A tyrosine on one helix of the target, a hemerythrin family protein from a Rhodocyclaceae bacterium, lies amid the site studied here, between the protein's N-terminus and several acidic side chains. All structures and binding changes were predicted computationally, not measured in the lab.

Target: MQTIQWSADYSVGDDEIDRQHRQLIAVINRLGQLLSGGVDADGATPQQIFDMLADYVTSHFAYEEQRMIDAGYPLDKVEAHRGEHRRILKSLQRFEMQLEDGDDAALEELMPFLYGDWLTNHICAVDSDYADTLAAARKPG

Starting binder, 71 residues: QYDEEANALYQLLEQAARALRRGGRRSIERAAGFVEEAQRRLPNVRSPEQFSIIQDFIELYQPKVAKARRQ

The binder's first helix ran along target residues 103 to 117, while its third met that tyrosine, Y115, and the target's N-terminal segment.

## Design 1: A17G and S52P

Binder A17, in the first helix, rested against target E109, and S52, in the third, against target Q2. With A17G and S52P, predicted binding was much weaker. P52 still met Q2, but G17 only grazed E109 and the binder shifted. Glycine and proline both tend to destabilize helices, so either could be responsible.

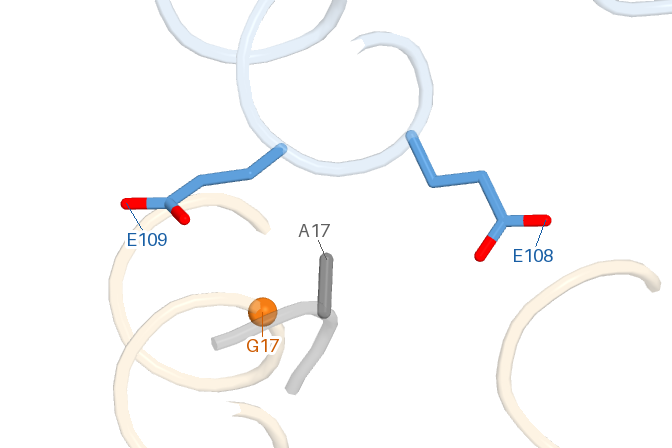
A17G beside target E108 and E109, with the old side chain gray, the new one orange and target residues blue. In every panel, a dashed line is a polar contact in that particular model; the text goes by what most predictions agree on, which may be fewer bonds.

## Design 2: N7Q and F57I

N7Q lengthened a first-helix residue that brushed target G116, D117, T120 and N121. F57I replaced a third-helix ring nestled among target M1, L35, M111, P112 and Y115. Predicted affinity fell sharply, and the binder could not be placed reliably. Isoleucine may be too small for that hydrophobic patch.

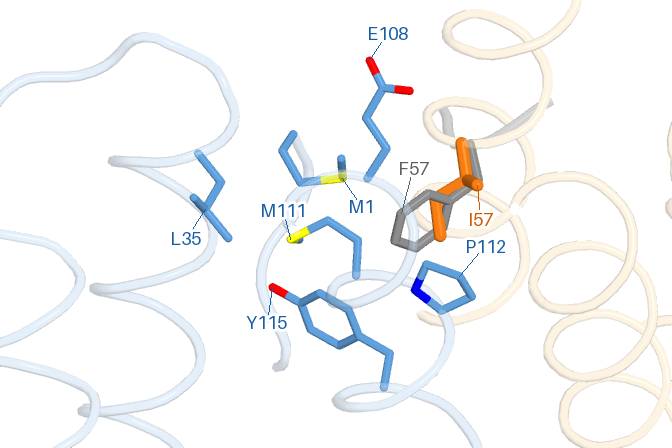
F57I among target M1, L35, M111, P112 and Y115.

## Design 3: E49P and I53L

In the third helix, E49 touched target I4 and hydrogen-bonded to target Y10 and the Q5 backbone, while I53 met target Q2 and Y115. E49P with I53L was predicted to be harmful. L53 kept both partners, but P49 made no lasting contact and binder S52 left Q2. The lost hydrogen bonds, which proline cannot supply, probably contributed.

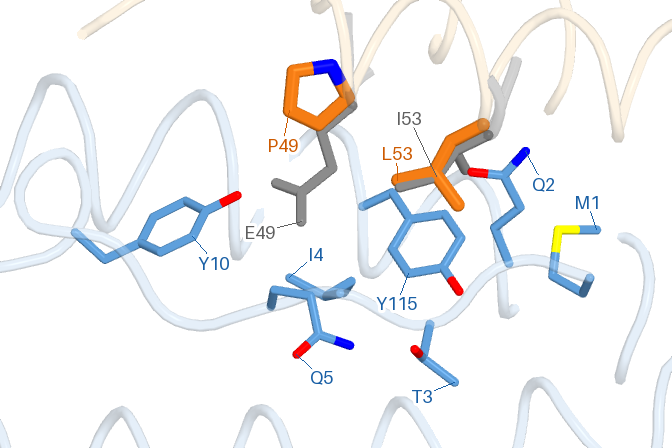
E49P and I53L near target Q2, I4, Q5, Y10 and Y115.

## Design 4: L13E and D56E

L13E put a charge where the first helix lay on target P112. D56E lengthened a residue that touched target M1 and hydrogen-bonded to the Q2 backbone. Predicted affinity was far lower, with no dependable binding arrangement. A carboxylate likely suits proline's nonpolar ring poorly, though E56 may also have overreached.

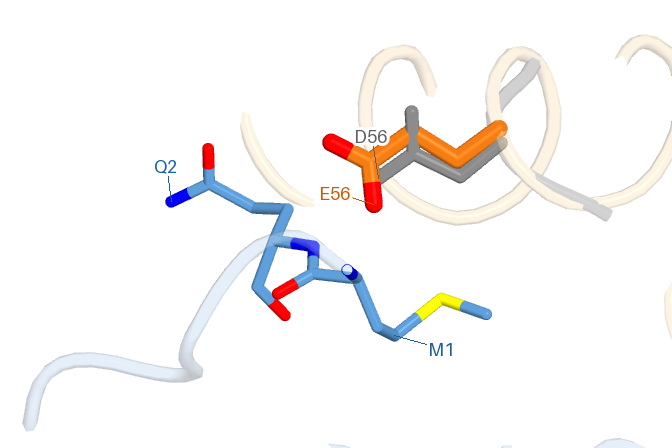
D56E beside target M1 and Q2, with the designs superimposed.

## Design 5: A17H and R21K

A17H enlarged the alanine against target E109. R21K replaced a first-helix arginine that touched target A105 and formed salt bridges with D103 and E109. The pair was predicted to be very harmful, leaving the binder's position uncertain. Histidine may crowd the interface, and lysine may span two carboxylates less well than arginine.

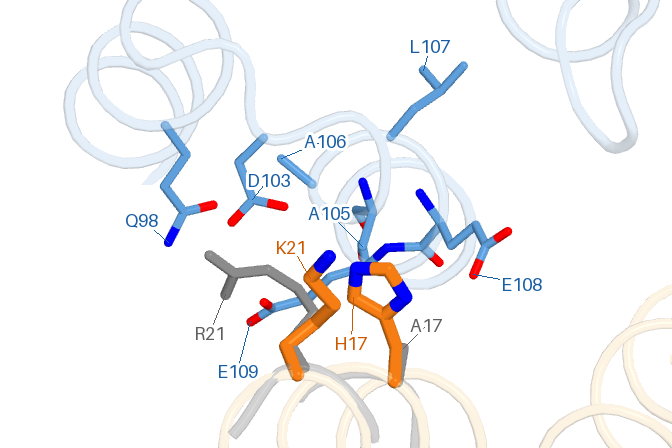
A17H and R21K near target D103, A105 and E109, with the designs superimposed.

## Design 6: F57R and K64E

F57R placed a charge in the hydrophobic patch, and K64E reversed the third-helix charge paired with target E108. Predicted binding weakened greatly, and no convincing complex emerged. Burying arginine and facing one glutamate with another could each be costly.

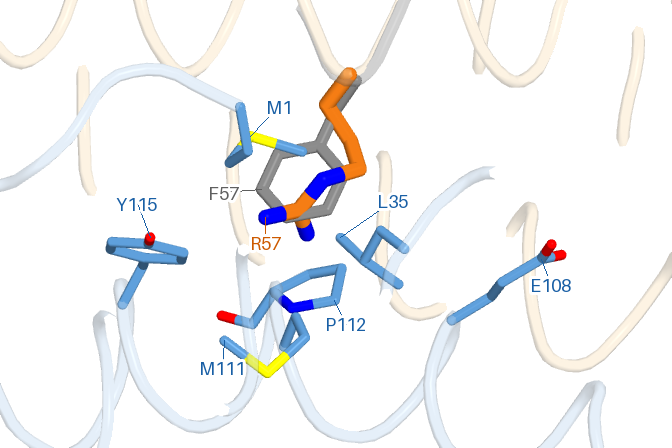
F57R among target M1, L35, M111, P112 and Y115, with the designs superimposed.

## Design 7: E49Q and S52N

E49Q neutralized the residue bonded to target Q5 and Y10, and S52N enlarged the one against target Q2. Predicted affinity rose, making this the best design so far. Q49 kept both hydrogen bonds and its contact with I4, and N52 stayed on Q2, although binder I53 lost touch with it. The contacts offer little explanation, but shedding a negative charge may help near an acidic surface.

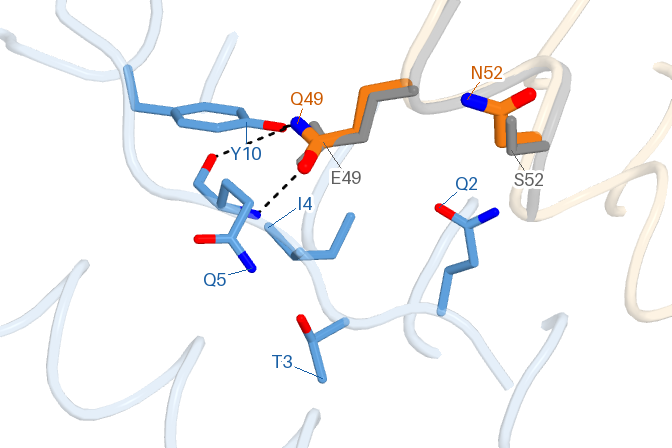
E49Q and S52N beside target Q2, I4, Q5 and Y10.

## Design 8: Q1S and Y61F

Building on design 7, Q1S shortened the binder's first residue, which lay against target D9. Y61F removed the hydroxyl from a third-helix residue hydrogen-bonded to the target E108 backbone. Predicted binding was stronger, and both changes were kept. S1 made a backbone hydrogen bond to D9, while F61 leaned on E108. The hydroxyl seemed dispensable, but which change helped was unclear.

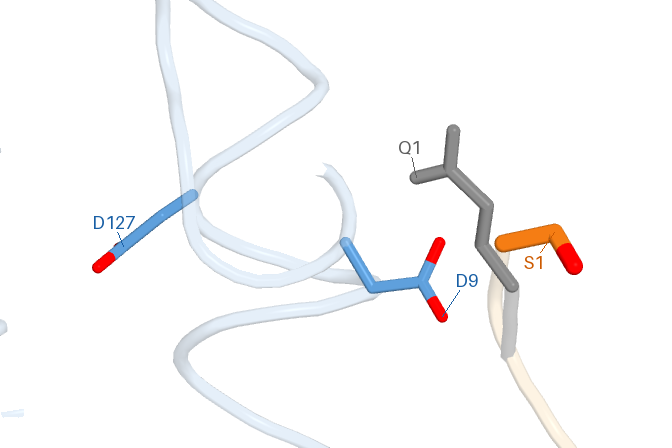
Q1S near target D9 and D127.

## Design 9: Y10F, L13F, E14F and F57K

Y10F, L13F and E14F put phenylalanines along the first helix, where Y10 had touched target P112, Y115 and G116, L13 had touched P112, and E14 had touched F113. F57K put lysine in the hydrophobic patch. Predicted affinity dropped steeply, and the binder had no trustworthy placement. Buried charge was a plausible cause, as was crowding by the rings.

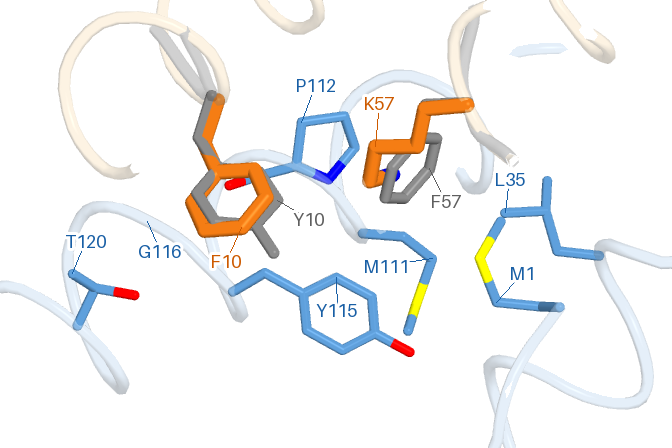
F57K and Y10F near target L35, M111, P112, Y115 and G116, with the designs superimposed.

## Design 10: Y2F and E14D

Binder Y2, in the opening loop, lay on target T120, N121 and A125. E14 touched target F113, close to the like-charged E109. With Y2F and E14D, predicted binding was far weaker. F2 traded N121 for C124, and D14 lost F113 while staying near E109. Binder A17, R21 and Q50 also lost contacts. Aspartate apparently kept the repulsion without the packing, though the tyrosine hydroxyl may have mattered too.

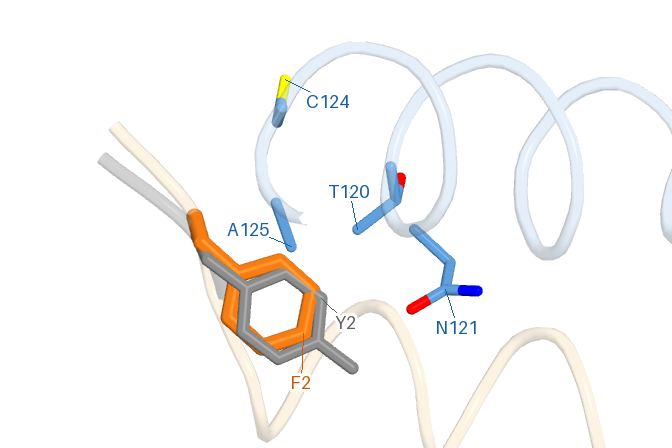
Y2F against target T120, N121, C124 and A125.

## Design 11: E14F and N52L

E14F removed the charge beside target E109 and F113, and N52L made the contact with target Q2 nonpolar. Predicted affinity was lower. F14 reached target F95, E109 and F113, and L52 remained on Q2. Binder Q11 gained a hydrogen bond to D117, Q50 switched its bond from target Y10 to T120, and Q49 lost its packing on Q5. These exchanges did not clearly explain the decline.

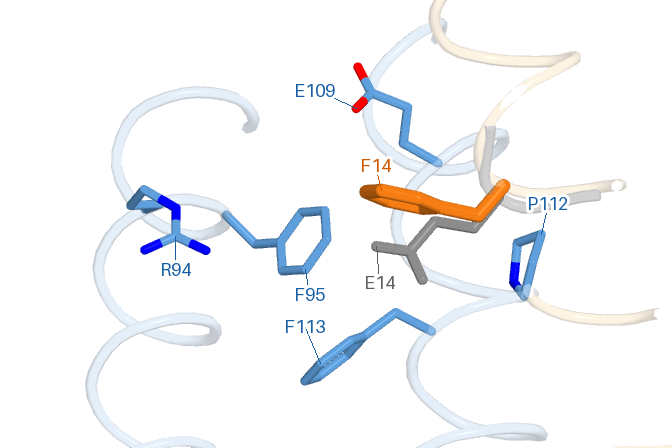
E14F near target F95, E109 and F113.

## Design 12: N7F and I53V

In design 8, N7 touched target T120 and I53 touched target Y115. N7F with I53V was predicted to be helpful and became the best design so far. F7 spread over target G116, D117 and N121, and V53 met I4 as well as Y115. Binder Y2 lost N121, and Q49 lost its bond to target Y10. Glycine leaves a helix surface open, which may suit a flat ring.

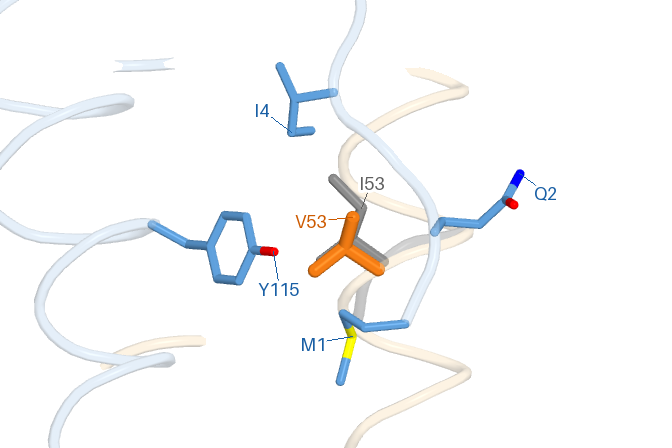
I53V near target Q2, I4 and Y115.

## Design 13: Q11K, S27N, Q50H and D56S

Q11K, in the first helix, and S27N, in the second, altered residues without a stable target contact. Q50H replaced a hydrogen-bond partner of target Y10, and D56S shortened the residue at target M1 and Q2. Predicted affinity was higher, and all four were carried forward.

K11 formed a salt bridge with target D117. H50 lay against I4 and L119 and hydrogen-bonded to T120. S56 kept the bond to the Q2 backbone, and N27 stayed clear of the target. Better charge matching and packing probably both contributed.

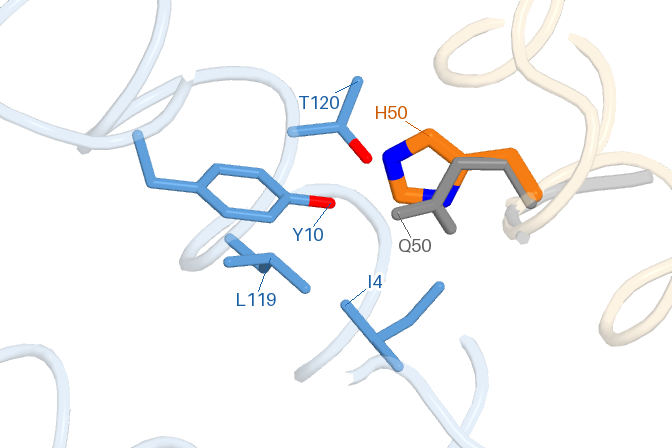
Q50H among target I4, Y10, L119 and T120.

## Design 14: F7L and E14L

F7L replaced the ring covering target G116, D117, T120 and N121, and E14L replaced the glutamate against target E109 and F113. Predicted affinity fell. L14 kept both partners, but L7 held only G116 and N121. Binder K11 lost its salt bridge and S56 its packing on Q2, while L60 gained target L35. The thinner coverage around D117 may have outweighed any relief from repulsion.

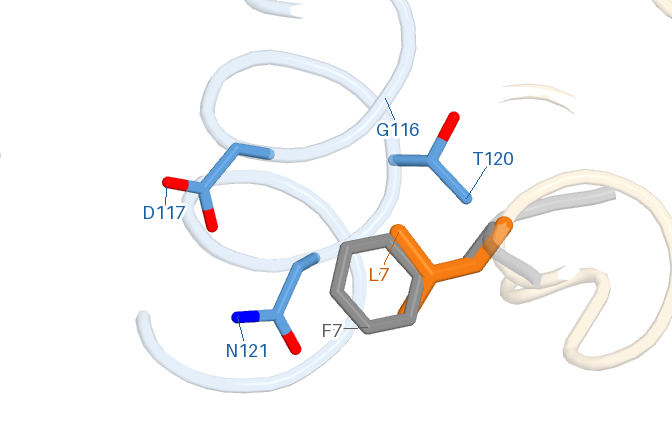
F7L beside target G116, D117, T120 and N121.

## Design 15: R18L, R21Y, F57D and K64E

R18L, R21Y and K64E removed the binder's salt bridges to target E109, D103 and E108, while F57D put an acid in the hydrophobic patch. Predicted binding was weaker. The binder docked differently, with Y21 on target L89, K90 and Q93, and D57 paired with R82 and R86. L18 made only glancing contacts and E64 none that lasted. The added negative charge probably favored this more basic surface.

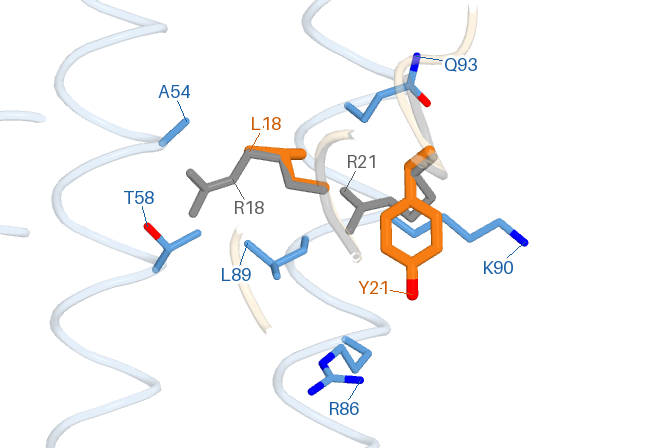
R21Y and R18L near target L89, K90 and Q93, with the designs superimposed.

## Design 16: R18W and K64N

R18W and K64N removed the positive charges paired with target E109 and E108, respectively. The combination was predicted to be severely harmful. The binder took another position, with W18 on target D104 and L107, and N64 touching G37 and hydrogen-bonding to the S36 backbone. The two salt bridges had likely helped hold the helices in register.

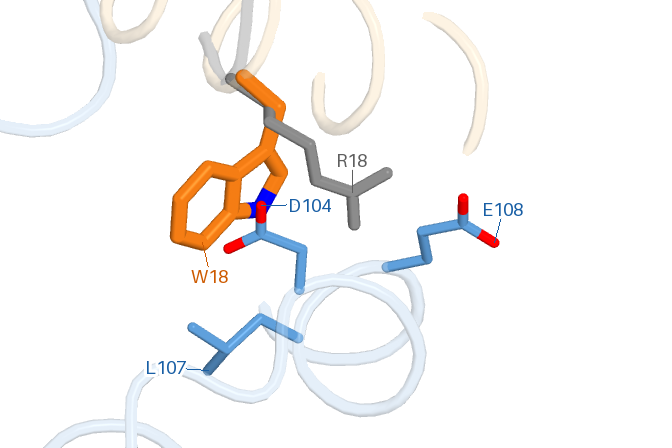
R18W near target D104, L107 and E108, with the designs superimposed.

## The resulting binder

Design 13 was the best overall, with a confidently modelled interface and far stronger predicted binding than the start. It carried Q1S, N7F, Q11K, S27N, E49Q, Q50H, S52N, I53V, D56S and Y61F.

Final sequence: SYDEEAFALYKLLEQAARALRRGGRRNIERAAGFVEEAQRRLPNVRSPQHFNVIQSFIELFQPKVAKARRQ

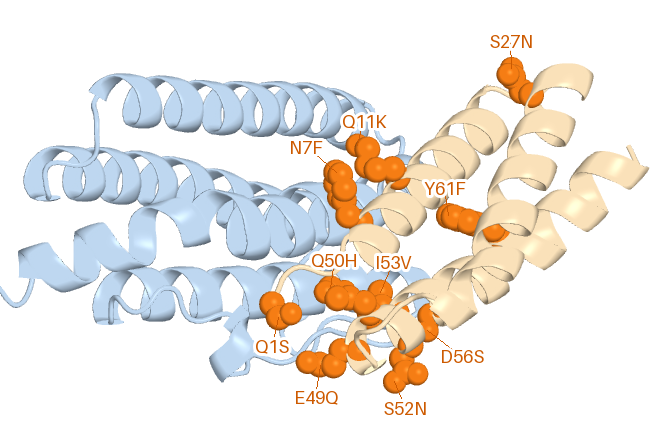
The final complex, with the target pale blue, the binder pale orange and the changed side chains as orange spheres.

## What the target wants

Changes always came in groups, so preferences at single positions remain inferences. The predictions favored a nonpolar core: binder F57 in the patch formed by target M1, L35, M111, P112 and Y115, flanked by Y10, L13 and V53. Around it they favored positive residues facing target acids, with K11 at D117, R18 and R21 at E109 and D103, and K64 at E108.

Aromatic Y2, F7 and H50 suited the surface around target T120, while neutral polar Q49, N52 and S56 suited the target's N-terminal segment. Small A17 fitted against E109, and every design replacing binder E14 fared worse despite the acids nearby. The predictions argued against charge at 13 or 57, proline or glycine in the contacting helices, and giving up the salt bridges.